# Substitutions in a nanobody modelled against β-ketoacyl-ACP reductase

The target was a bacterial β-ketoacyl-ACP reductase.

Target sequence: MKMNGKVAIVTGGARGIGAAASKVLGQRGARVIVNYLNNKDAAETVVTEIKAFGGDAAAFQADVRDDVVCGR

Starting nanobody (VHH), numbered sequentially along the chain: EVQLVESGGGLVQPGGSLRLSCAASGGTFSDSVMGWFRQAPGKEREFVAAIDLSKGSAAYADSVKGRFTISADNSKNTAYLQMNSLKPEDTAVYYCAKYRSFNQLDWGQGTLVTVSS

Co-folded model of the target and the binder:
């Protein structure tokens, strides 16, 4: 299924299952926001890999446990 | 449109080293990612390594971590792949790729690497 350029935000997207999800979404045509708290280098590595496949991505630092930031 | 020229492929024995180069010309170089993919006969093309030309962030496939190092020289618009501790399983045609825009990659013609005793 193609994502048609929709924006996907992946919490914890720099590590583990989150990194794998970010890469798959980017490969399927999503524009991926790789969310991280402390691991900027890991997030930038994921972004670099997504772009190597022709995807679009950016790293975004946010503490998603902060209710004000999440907008619950 | 960017033209990519790969070089440095060849025949090498197991445990040996090679350095691949990918020179980019034409188009805009900045704020881009360059990478390497490889394809063995009868196999799908697989990701090897990539580097962000502005930030210097590098990504590697698990199968090459610790053995391969990607780098770039922005003054020469060239990316490099240093391949150490080569194994027969690394035998493939290696392709350079450069990110142009969403879903738009420029590809080189490929350079053959053969690892055999």
């Amino acid at each position: 299924m193609k994502m048609n350029g929709k924006v996907a935000i992946v919490t914890g997207g720099a590590r583990g299952i989150g990194a794998a999800a970010s890469k798959v979404l980017g490969q399927r045509g999503a524009r991926v926001i790789v969310n991280y708290l402390n691991n900027k280098d890991a997030a930038e590595t994921v972004v670099t890999e997504i772009k190597a496949f022709g995807g679009d991505a950016a790293a975004f630092q946010a503490d998603v446990r902060d209710d004000v930031v999440c907008g619950r | 449109e960017v033209q990519l020229v790969e070089s440095g492929g060849g025949l090498v024995q197991p445990g040996g080293s090679l350095r691949l180069s990918c020179a980019a010309s034409g188009g805009t170089f900045s704020d881009s990612v360059m990478g390497w993919f490889r394809q063995a006969p009868g196999k799908e093309r697989e990701f090897v390594a990539a580097i962000d030309l502005s930030k210097g962030s590098a990504a590697y496939a698990d199968s090459v971590k610790g053995r391969f190092t990607i780098s770039a020289d922005n003054s020469k618009n060239t990316a490099y792949l240093q391949m150490n501790s080569l194994k027969p399983e690394d035998t493939a045609v290696y392709y350079c790729a450069k990110y142009r825009s969403f879903n738009q990659l420029d590809w080189g013609q490929g350079t053959l690497v053969t690892v055999s005793s």

All structures, and all judgments of whether binding rose, fell or held, were computed rather than measured.

## Variant 1: V33I and F102Y

V33I with F102Y was predicted to destabilize the complex relative to the template (the best design so far, here the starting nanobody), which was retained. Val33 in CDR1 had packed against the target's helical Thr48, Lys51 and Ala52, and Phe102 in CDR3 against target Gly5, Gly29, Gly55 and Asp56. Both substitutions added bulk, but the variant could not be placed reliably, so neither could be singled out.

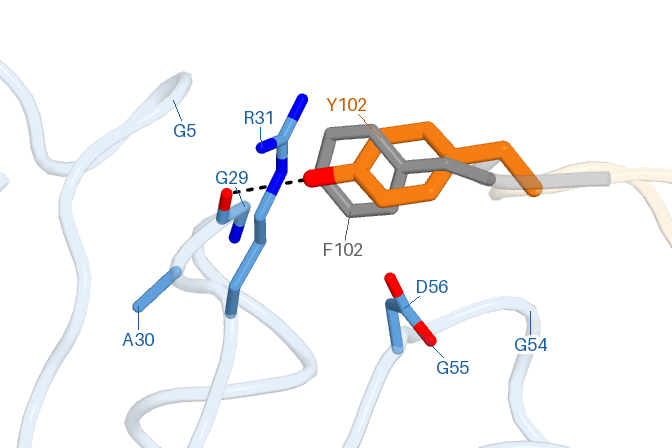
F102Y near target Gly5, Gly29, Gly55 and Asp56, with the old side chain gray, the new one orange and target residues blue. Throughout, dashed lines are the polar contacts of just the one model drawn; the text counts only contacts that most of the models share.

## Variant 2: N103Y

For N103Y, predicted affinity was essentially flat, and the template was kept. Asn103 in CDR3 had formed a backbone-to-backbone hydrogen bond with Gly54 in a target loop. Such a bond needs no particular side chain, which might explain the tolerance, although the tyrosine's own contacts remained uncertain.

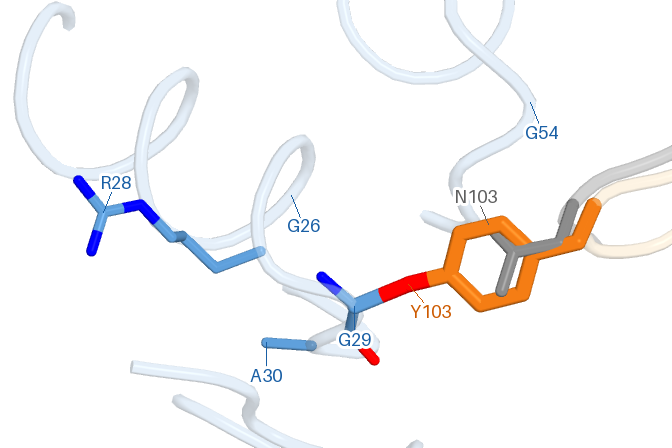
N103Y beside target Gly26, Gly29 and Gly54.

## Variant 3: V33E and N103H

The V33E/N103H variant showed a loss in computed affinity and was set aside. No dependable binding geometry emerged. Glutamate put a charge where Val33 had packed on target Thr48, Lys51 and Ala52, and partly burying it may have cost more than the lysine could repay. A contribution from His103, at the position bonded to target Gly54, could not be excluded.

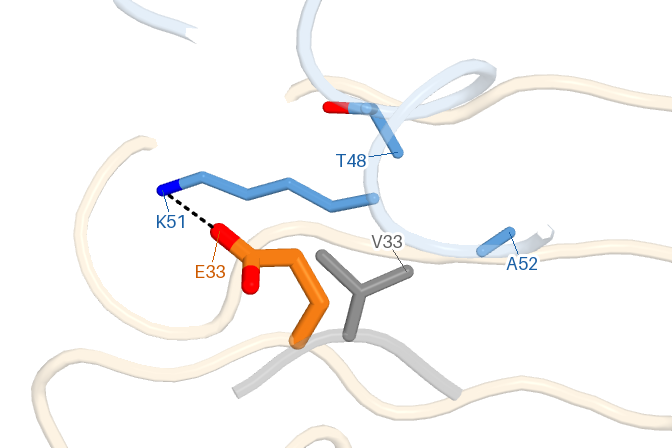
V33E facing target Thr48, Lys51 and Ala52.

## Variant 4: D52P, S57G and Y99D

As a result of D52P, S57G and Y99D, predicted affinity decreased, and the template stood. In CDR2, Asp52 had grazed target Thr48 and Ser57 had rested on target Glu44; in CDR3, Tyr99 had packed on target Lys51 and Gly54. The variant's placement was unresolved. Proline and glycine could have reshaped CDR2, while Asp99 may have been repelled by target Asp56.

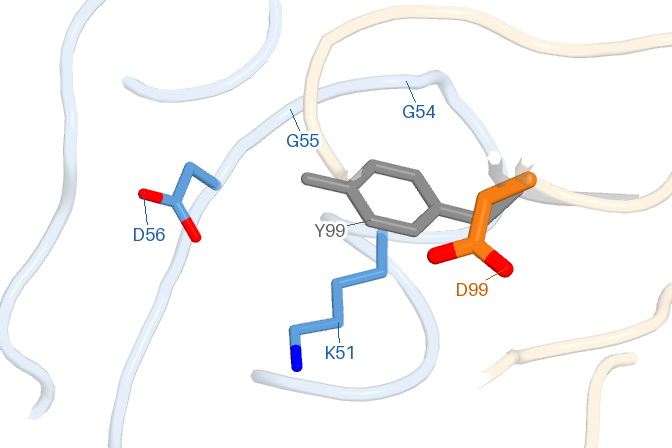
Y99D, superimposed on the template's pose, near target Lys51, Gly54 and Asp56.

## Variant 5: Y99R

Y99R was predicted to stabilize the complex, and this variant became the template. Arginine preserved the tyrosine's packing on target Lys51 and Gly54, and added a hydrogen bond to the backbone of target Gly55 and a salt bridge with Asp56 on a target strand. Its long stem and charged tip apparently suited both parts of the site. The gain came despite some lost packing at binder Val33 and Phe37, and a like-charge approach of binder Lys55 to target Lys51.

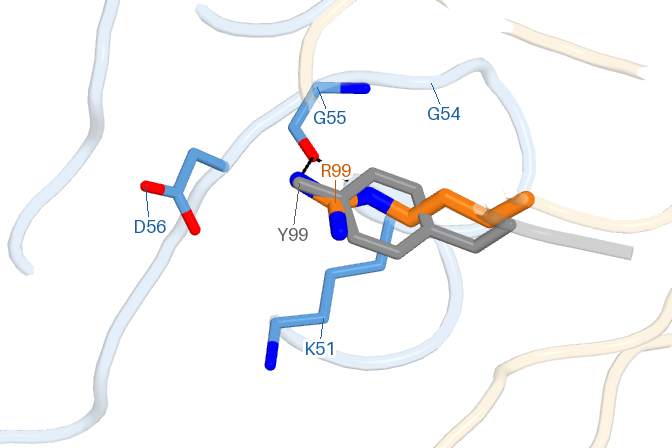
Y99R with target Lys51, Gly54, Gly55 and Asp56.

## Variant 6: R99H and F102N

With R99H and F102N, computed affinity went down, and neither was adopted. His99 kept the packing and the bond to target Gly55, but offered target Asp56 a hydrogen bond in place of the salt bridge. Phe102 had lain against target Arg31, Gly55 and Asp56, whereas the smaller, polar Asn102 only brushed Asp56. Either the weaker charge pairing or the missing ring could have been responsible.

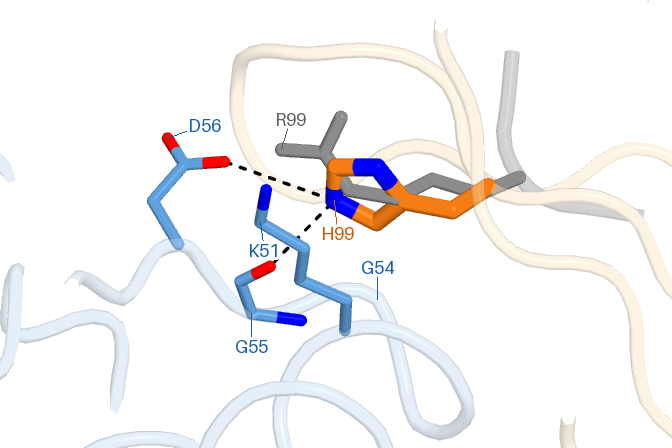
R99H with target Lys51, Gly54, Gly55 and Asp56.

## Variant 7: A50Y, A58I and F102E

The A50Y/A58I/F102E variant registered a large loss in predicted affinity and was discarded. Its orientation on the target was uncertain. In CDR2, Ala50 had lightly touched target Thr48 and Ala52, possibly leaving no room for tyrosine, and Ala58 had made a backbone hydrogen bond to target Thr45. Glu102 replaced a well-packed ring with a negative charge near target Asp56, another plausible liability.

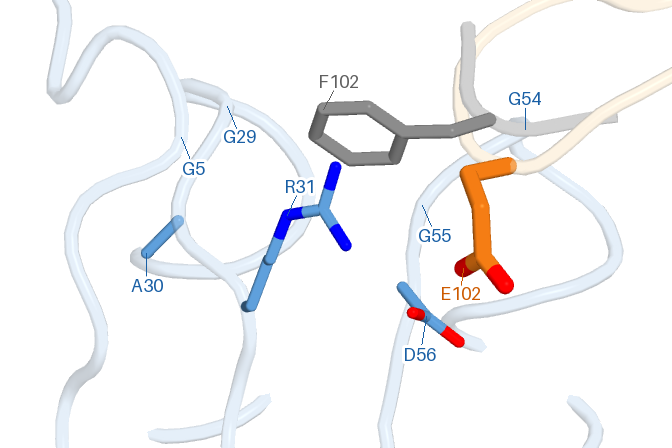
F102E, overlaid on the template's pose, near target Arg31, Gly55 and Asp56.

## Variant 8: S57I, A58S and Q104T

After S57I, A58S and Q104T, predicted affinity held about level, so the template was unchanged. Ile57 extended the serine's packing from target Glu44 to Thr45, but Ser58 lacked the backbone bond to that threonine, and binder Ala59 left target Glu49. In CDR3, Thr104 skimmed target Gly54, where glutamine had made no lasting contact. These gains and losses may have cancelled.

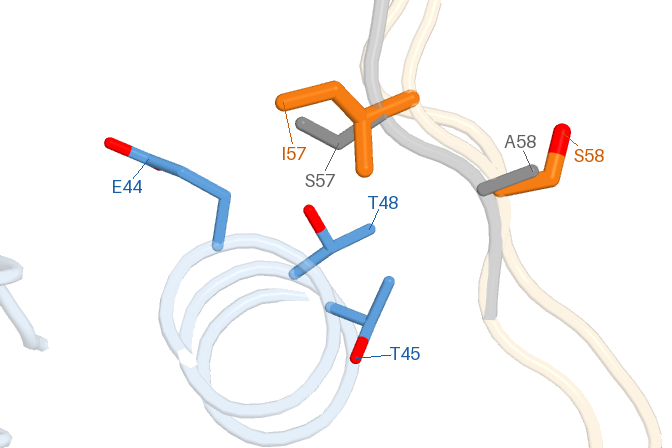
S57I and A58S beside target Glu44, Thr45 and Thr48.

## Variant 9: D52E

D52E left the modelled stability of the complex about the same and was not carried forward. Binder Asp52 had been in marginal contact with target Thr48 and Lys51, and glutamate grazed only Thr48. The longer acid formed no salt bridge with the lysine, consistent with a peripheral role for this side chain.

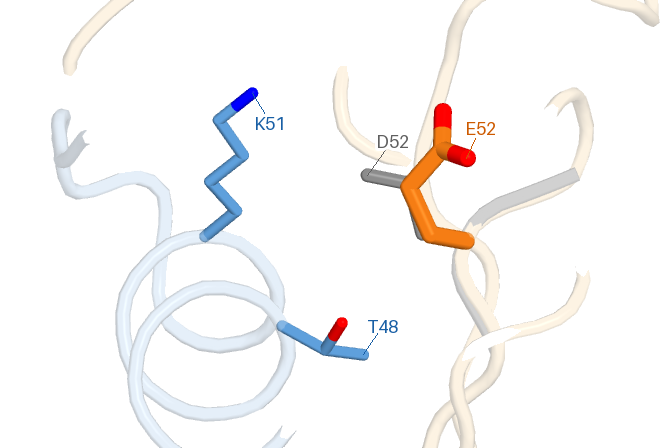
D52E near target Thr48 and Lys51.

## Variant 10: A58T, R99Y and N103G

For A58T, R99Y and N103G together, predicted affinity fell, and the template remained. Thr58 and Gly103 preserved the backbone hydrogen bonds to target Thr45 and Gly54, respectively. Tyr99 still packed on target Lys51 and Gly54 but gave up the bond to Gly55 and the salt bridge with Asp56. Since this reversed the substitution of variant 5, it was the likeliest cause.

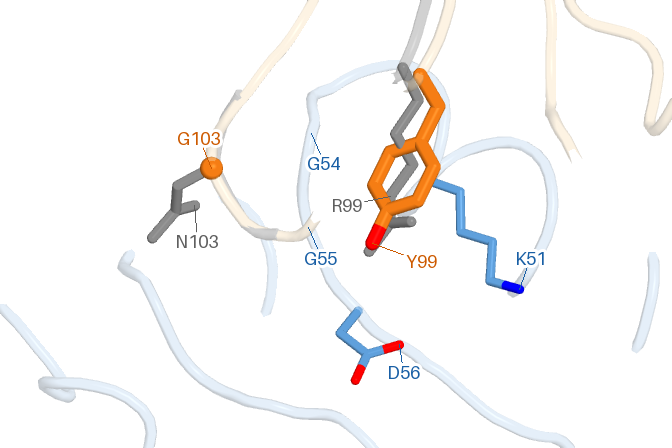
R99Y and N103G with target Lys51, Gly54, Gly55 and Asp56.

## Variant 11: D52I, N103R and L105F

The D52I/N103R/L105F variant showed a large loss in computed affinity and was dropped. Leu105 in CDR3 had packed on target Phe53 and Gly54, where a helix gives way to a loop, beside the backbone bond from Asn103. Two larger side chains may have crowded this corner, while Ile52 removed an acid near target Lys51. Without a trustworthy model of the complex, the cause stayed open.

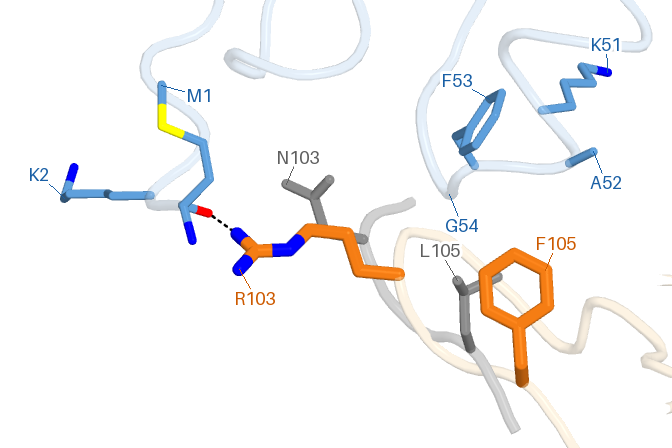
L105F and N103R near target Ala52, Phe53 and Gly54.

## Variant 12: S57N

Following S57N, predicted affinity barely moved, and the template was retained. Asparagine kept the serine's packing on target Glu44 and added hydrogen bonds to the Glu44 backbone and to target Thr48. The extra bonds brought no clear benefit, perhaps because they merely replaced bonds to water.

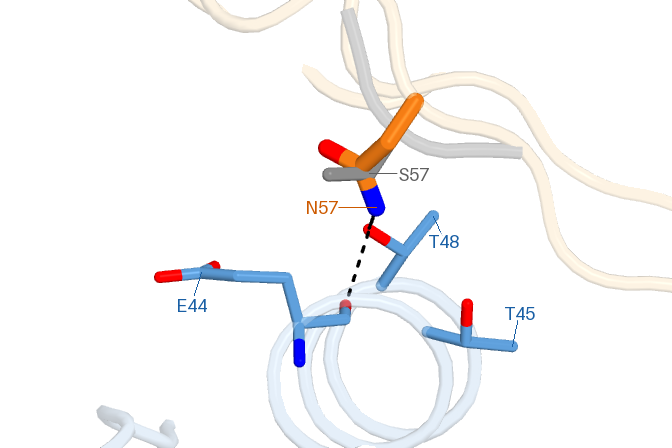
S57N with target Glu44, Thr45 and Thr48.

## Variant 13: V33G and A59V

V33G with A59V was predicted to destabilize the complex severely, and the pair was rejected. No reliable pose was obtained. Glycine removed the side chain that had packed on target Lys51 and Ala52. Ala59 in CDR2 had fitted against target Thr45, Thr48 and Glu49, where a branched valine may have been too large. A cavity, a clash or both could account for the result.

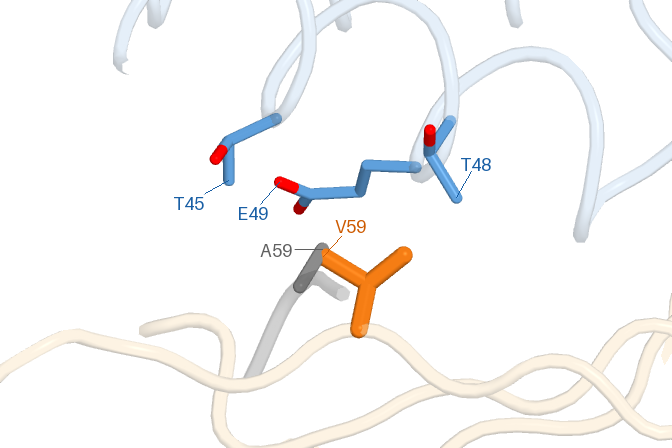
A59V against target Thr45, Thr48 and Glu49.

## Variant 14: A50V and R99H

With A50V and R99H, computed affinity dropped steeply, leaving the template in place. Arg99, which had paired with target Asp56, was lost, and the variant could not be positioned with confidence. His99 had still allowed a defined complex in variant 6, so crowding of target Thr48 and Ala52 by Val50 was a reasonable, though unproven, suspect.

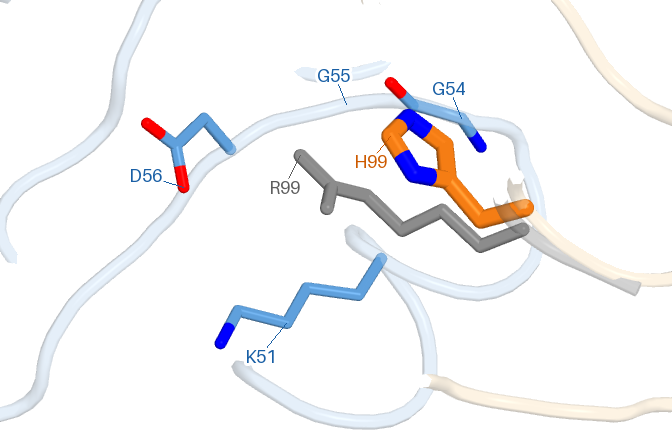
R99H, placed on the template's pose, near target Lys51, Gly55 and Asp56.

## Variant 15: A58T and N103Y

The A58T/N103Y variant showed a gain in predicted affinity and became the template. Thr58 kept the backbone bond to target Thr45. Tyr103 kept the one to target Gly54, added hydrogen bonds to the backbone of the target's helical Gly26 and Gln27, and packed on both as well as on Phe53, Gly54 and Gly55. Some packing by binder Ser57, Arg99 and Leu105 was lost.

Glycines leave the main chain exposed, which may suit a flat ring with a hydroxyl tip. However, N103Y alone had made little difference in variant 2, so any benefit may have depended on Arg99 or Thr58.

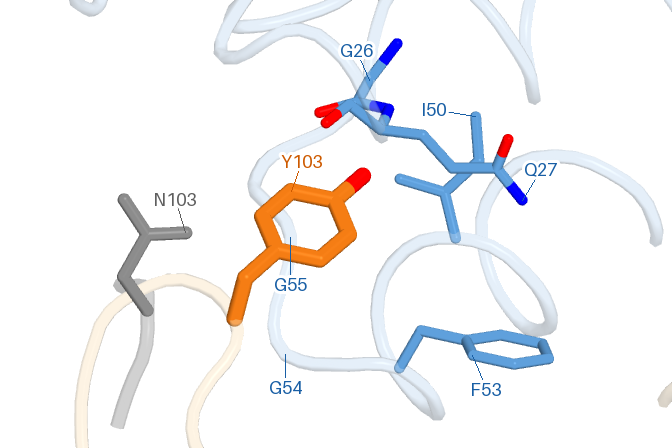
N103Y among target Gly26, Gln27, Phe53, Gly54 and Gly55.

## Variant 16: V33P, Y103R and L105R

As a result of V33P, Y103R and L105R, predicted affinity decreased sharply, and none was kept. Pro33 held on to target Lys51 but lost Ala52. Arg103 retained only the backbone bond to target Gly54, forfeiting the tyrosine's packing and its bonds to Gly26 and Gln27. Arg105 added packing on target Gly54 and a bond to the Phe53 backbone, which apparently could not offset these losses.

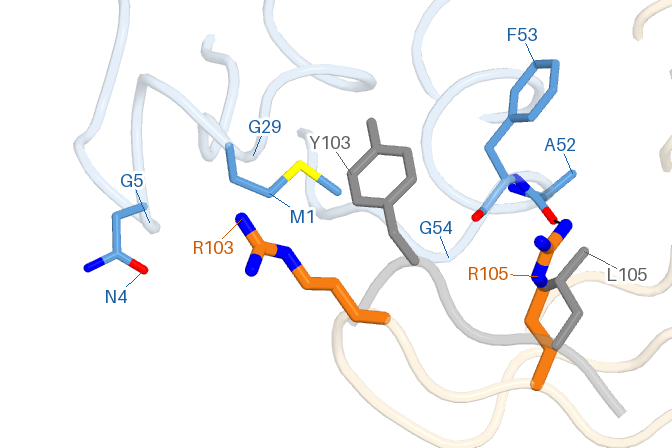
Y103R and L105R near target Gly29, Phe53 and Gly54.

## Variant 17: A50H and S101L

A50H with S101L greatly destabilized the modelled complex, and the template was kept. Binder Ala50 had only grazed target Thr48 and Ala52, as Ser101 in CDR3 had target Gly54. The new contacts could not be established. This was another steep decline accompanying a larger residue at position 50, suggesting limited space, although Leu101 may also have interfered.

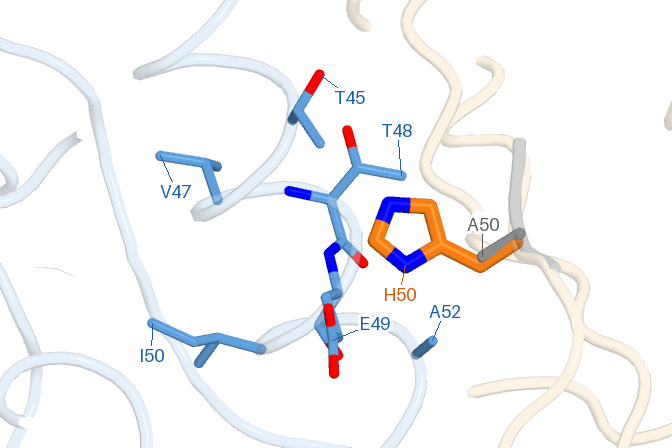
A50H, superimposed on the template's pose, facing target Thr48, Glu49 and Ala52.

## Variant 18: F29I, V33I and A50G

For F29I, V33I and A50G together, predicted affinity rose, and all three were adopted. Position 29 in CDR1 made no persistent target contact before or after. Ile33 packed on target Lys51 and Ala52 as valine had, and Gly50, like alanine, lightly touched target Thr48 and Ala52. Binder Arg99 shifted its packing and a hydrogen bond from target Gly54 to Lys51, Phe102 gained target Gly5, and framework Phe47 lost target Phe53.

The contacts did not clearly explain the gain. Glycine may have made room for isoleucine, which had been part of the unfavorable variant 1 when Ala50 and Tyr102 were present.

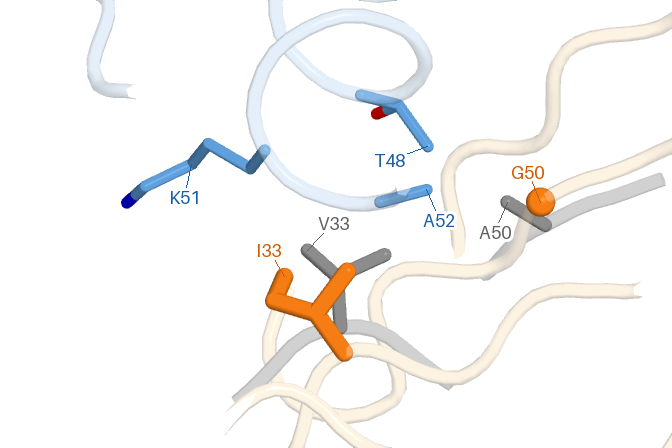
V33I and A50G facing target Thr48, Lys51 and Ala52.

## Final design

Variant 18 was the best design overall, carrying F29I, V33I, A50G, A58T, Y99R and N103Y. It was predicted to bind far better than the starting nanobody, with moderate confidence in the interface.

Final sequence: EVQLVESGGGLVQPGGSLRLSCAASGGTISDSIMGWFRQAPGKEREFVAGIDLSKGSTAYADSVKGRFTISADNSKNTAYLQMNSLKPEDTAVYYCAKRRSFYQLDWGQGTLVTVSS

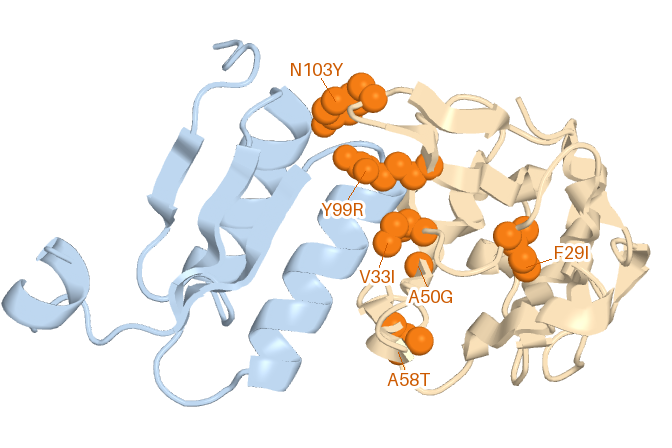
The final complex, with the target pale blue, the binder pale orange and side chains that differ from the start as orange spheres.

## What the predictions favored for this target

Along the target helix from Glu44 to Phe53, the predictions favored a close fit by modest side chains. Binder position 33 suited valine or isoleucine against target Lys51 and Ala52, position 50 suited glycine or alanine, and Ala59 lay against target Thr45, Thr48 and Glu49. Binder Thr58 supplied a backbone bond to target Thr45, Lys55 paired with target Glu44, and framework Phe37 and Phe47 covered target Phe53 and Glu49. Single substitutions at binder positions 52 and 57 mattered little.

Around the target's Gly54–Gly55 loop, the predictions favored arginine and aromatic rings in CDR3. Arg99 was the only substitution to give a gain on its own; in the final model it bonded to the backbone of target Lys51 and Gly55, although its earlier salt bridge with Asp56 was no longer evident. Binder Phe102 spanned target Gly5, Gly29, Arg31, Gly55 and Asp56, Tyr103 linked the loop to target Gly26, and Leu105 packed on target Phe53 and Gly54.

Judging mostly from combined substitutions, the predictions argued against enlarging binder positions 50 or 59, placing glycine, proline or glutamate at 33, introducing acids at 99 or 102, and giving up Arg99, Phe102 or Tyr103.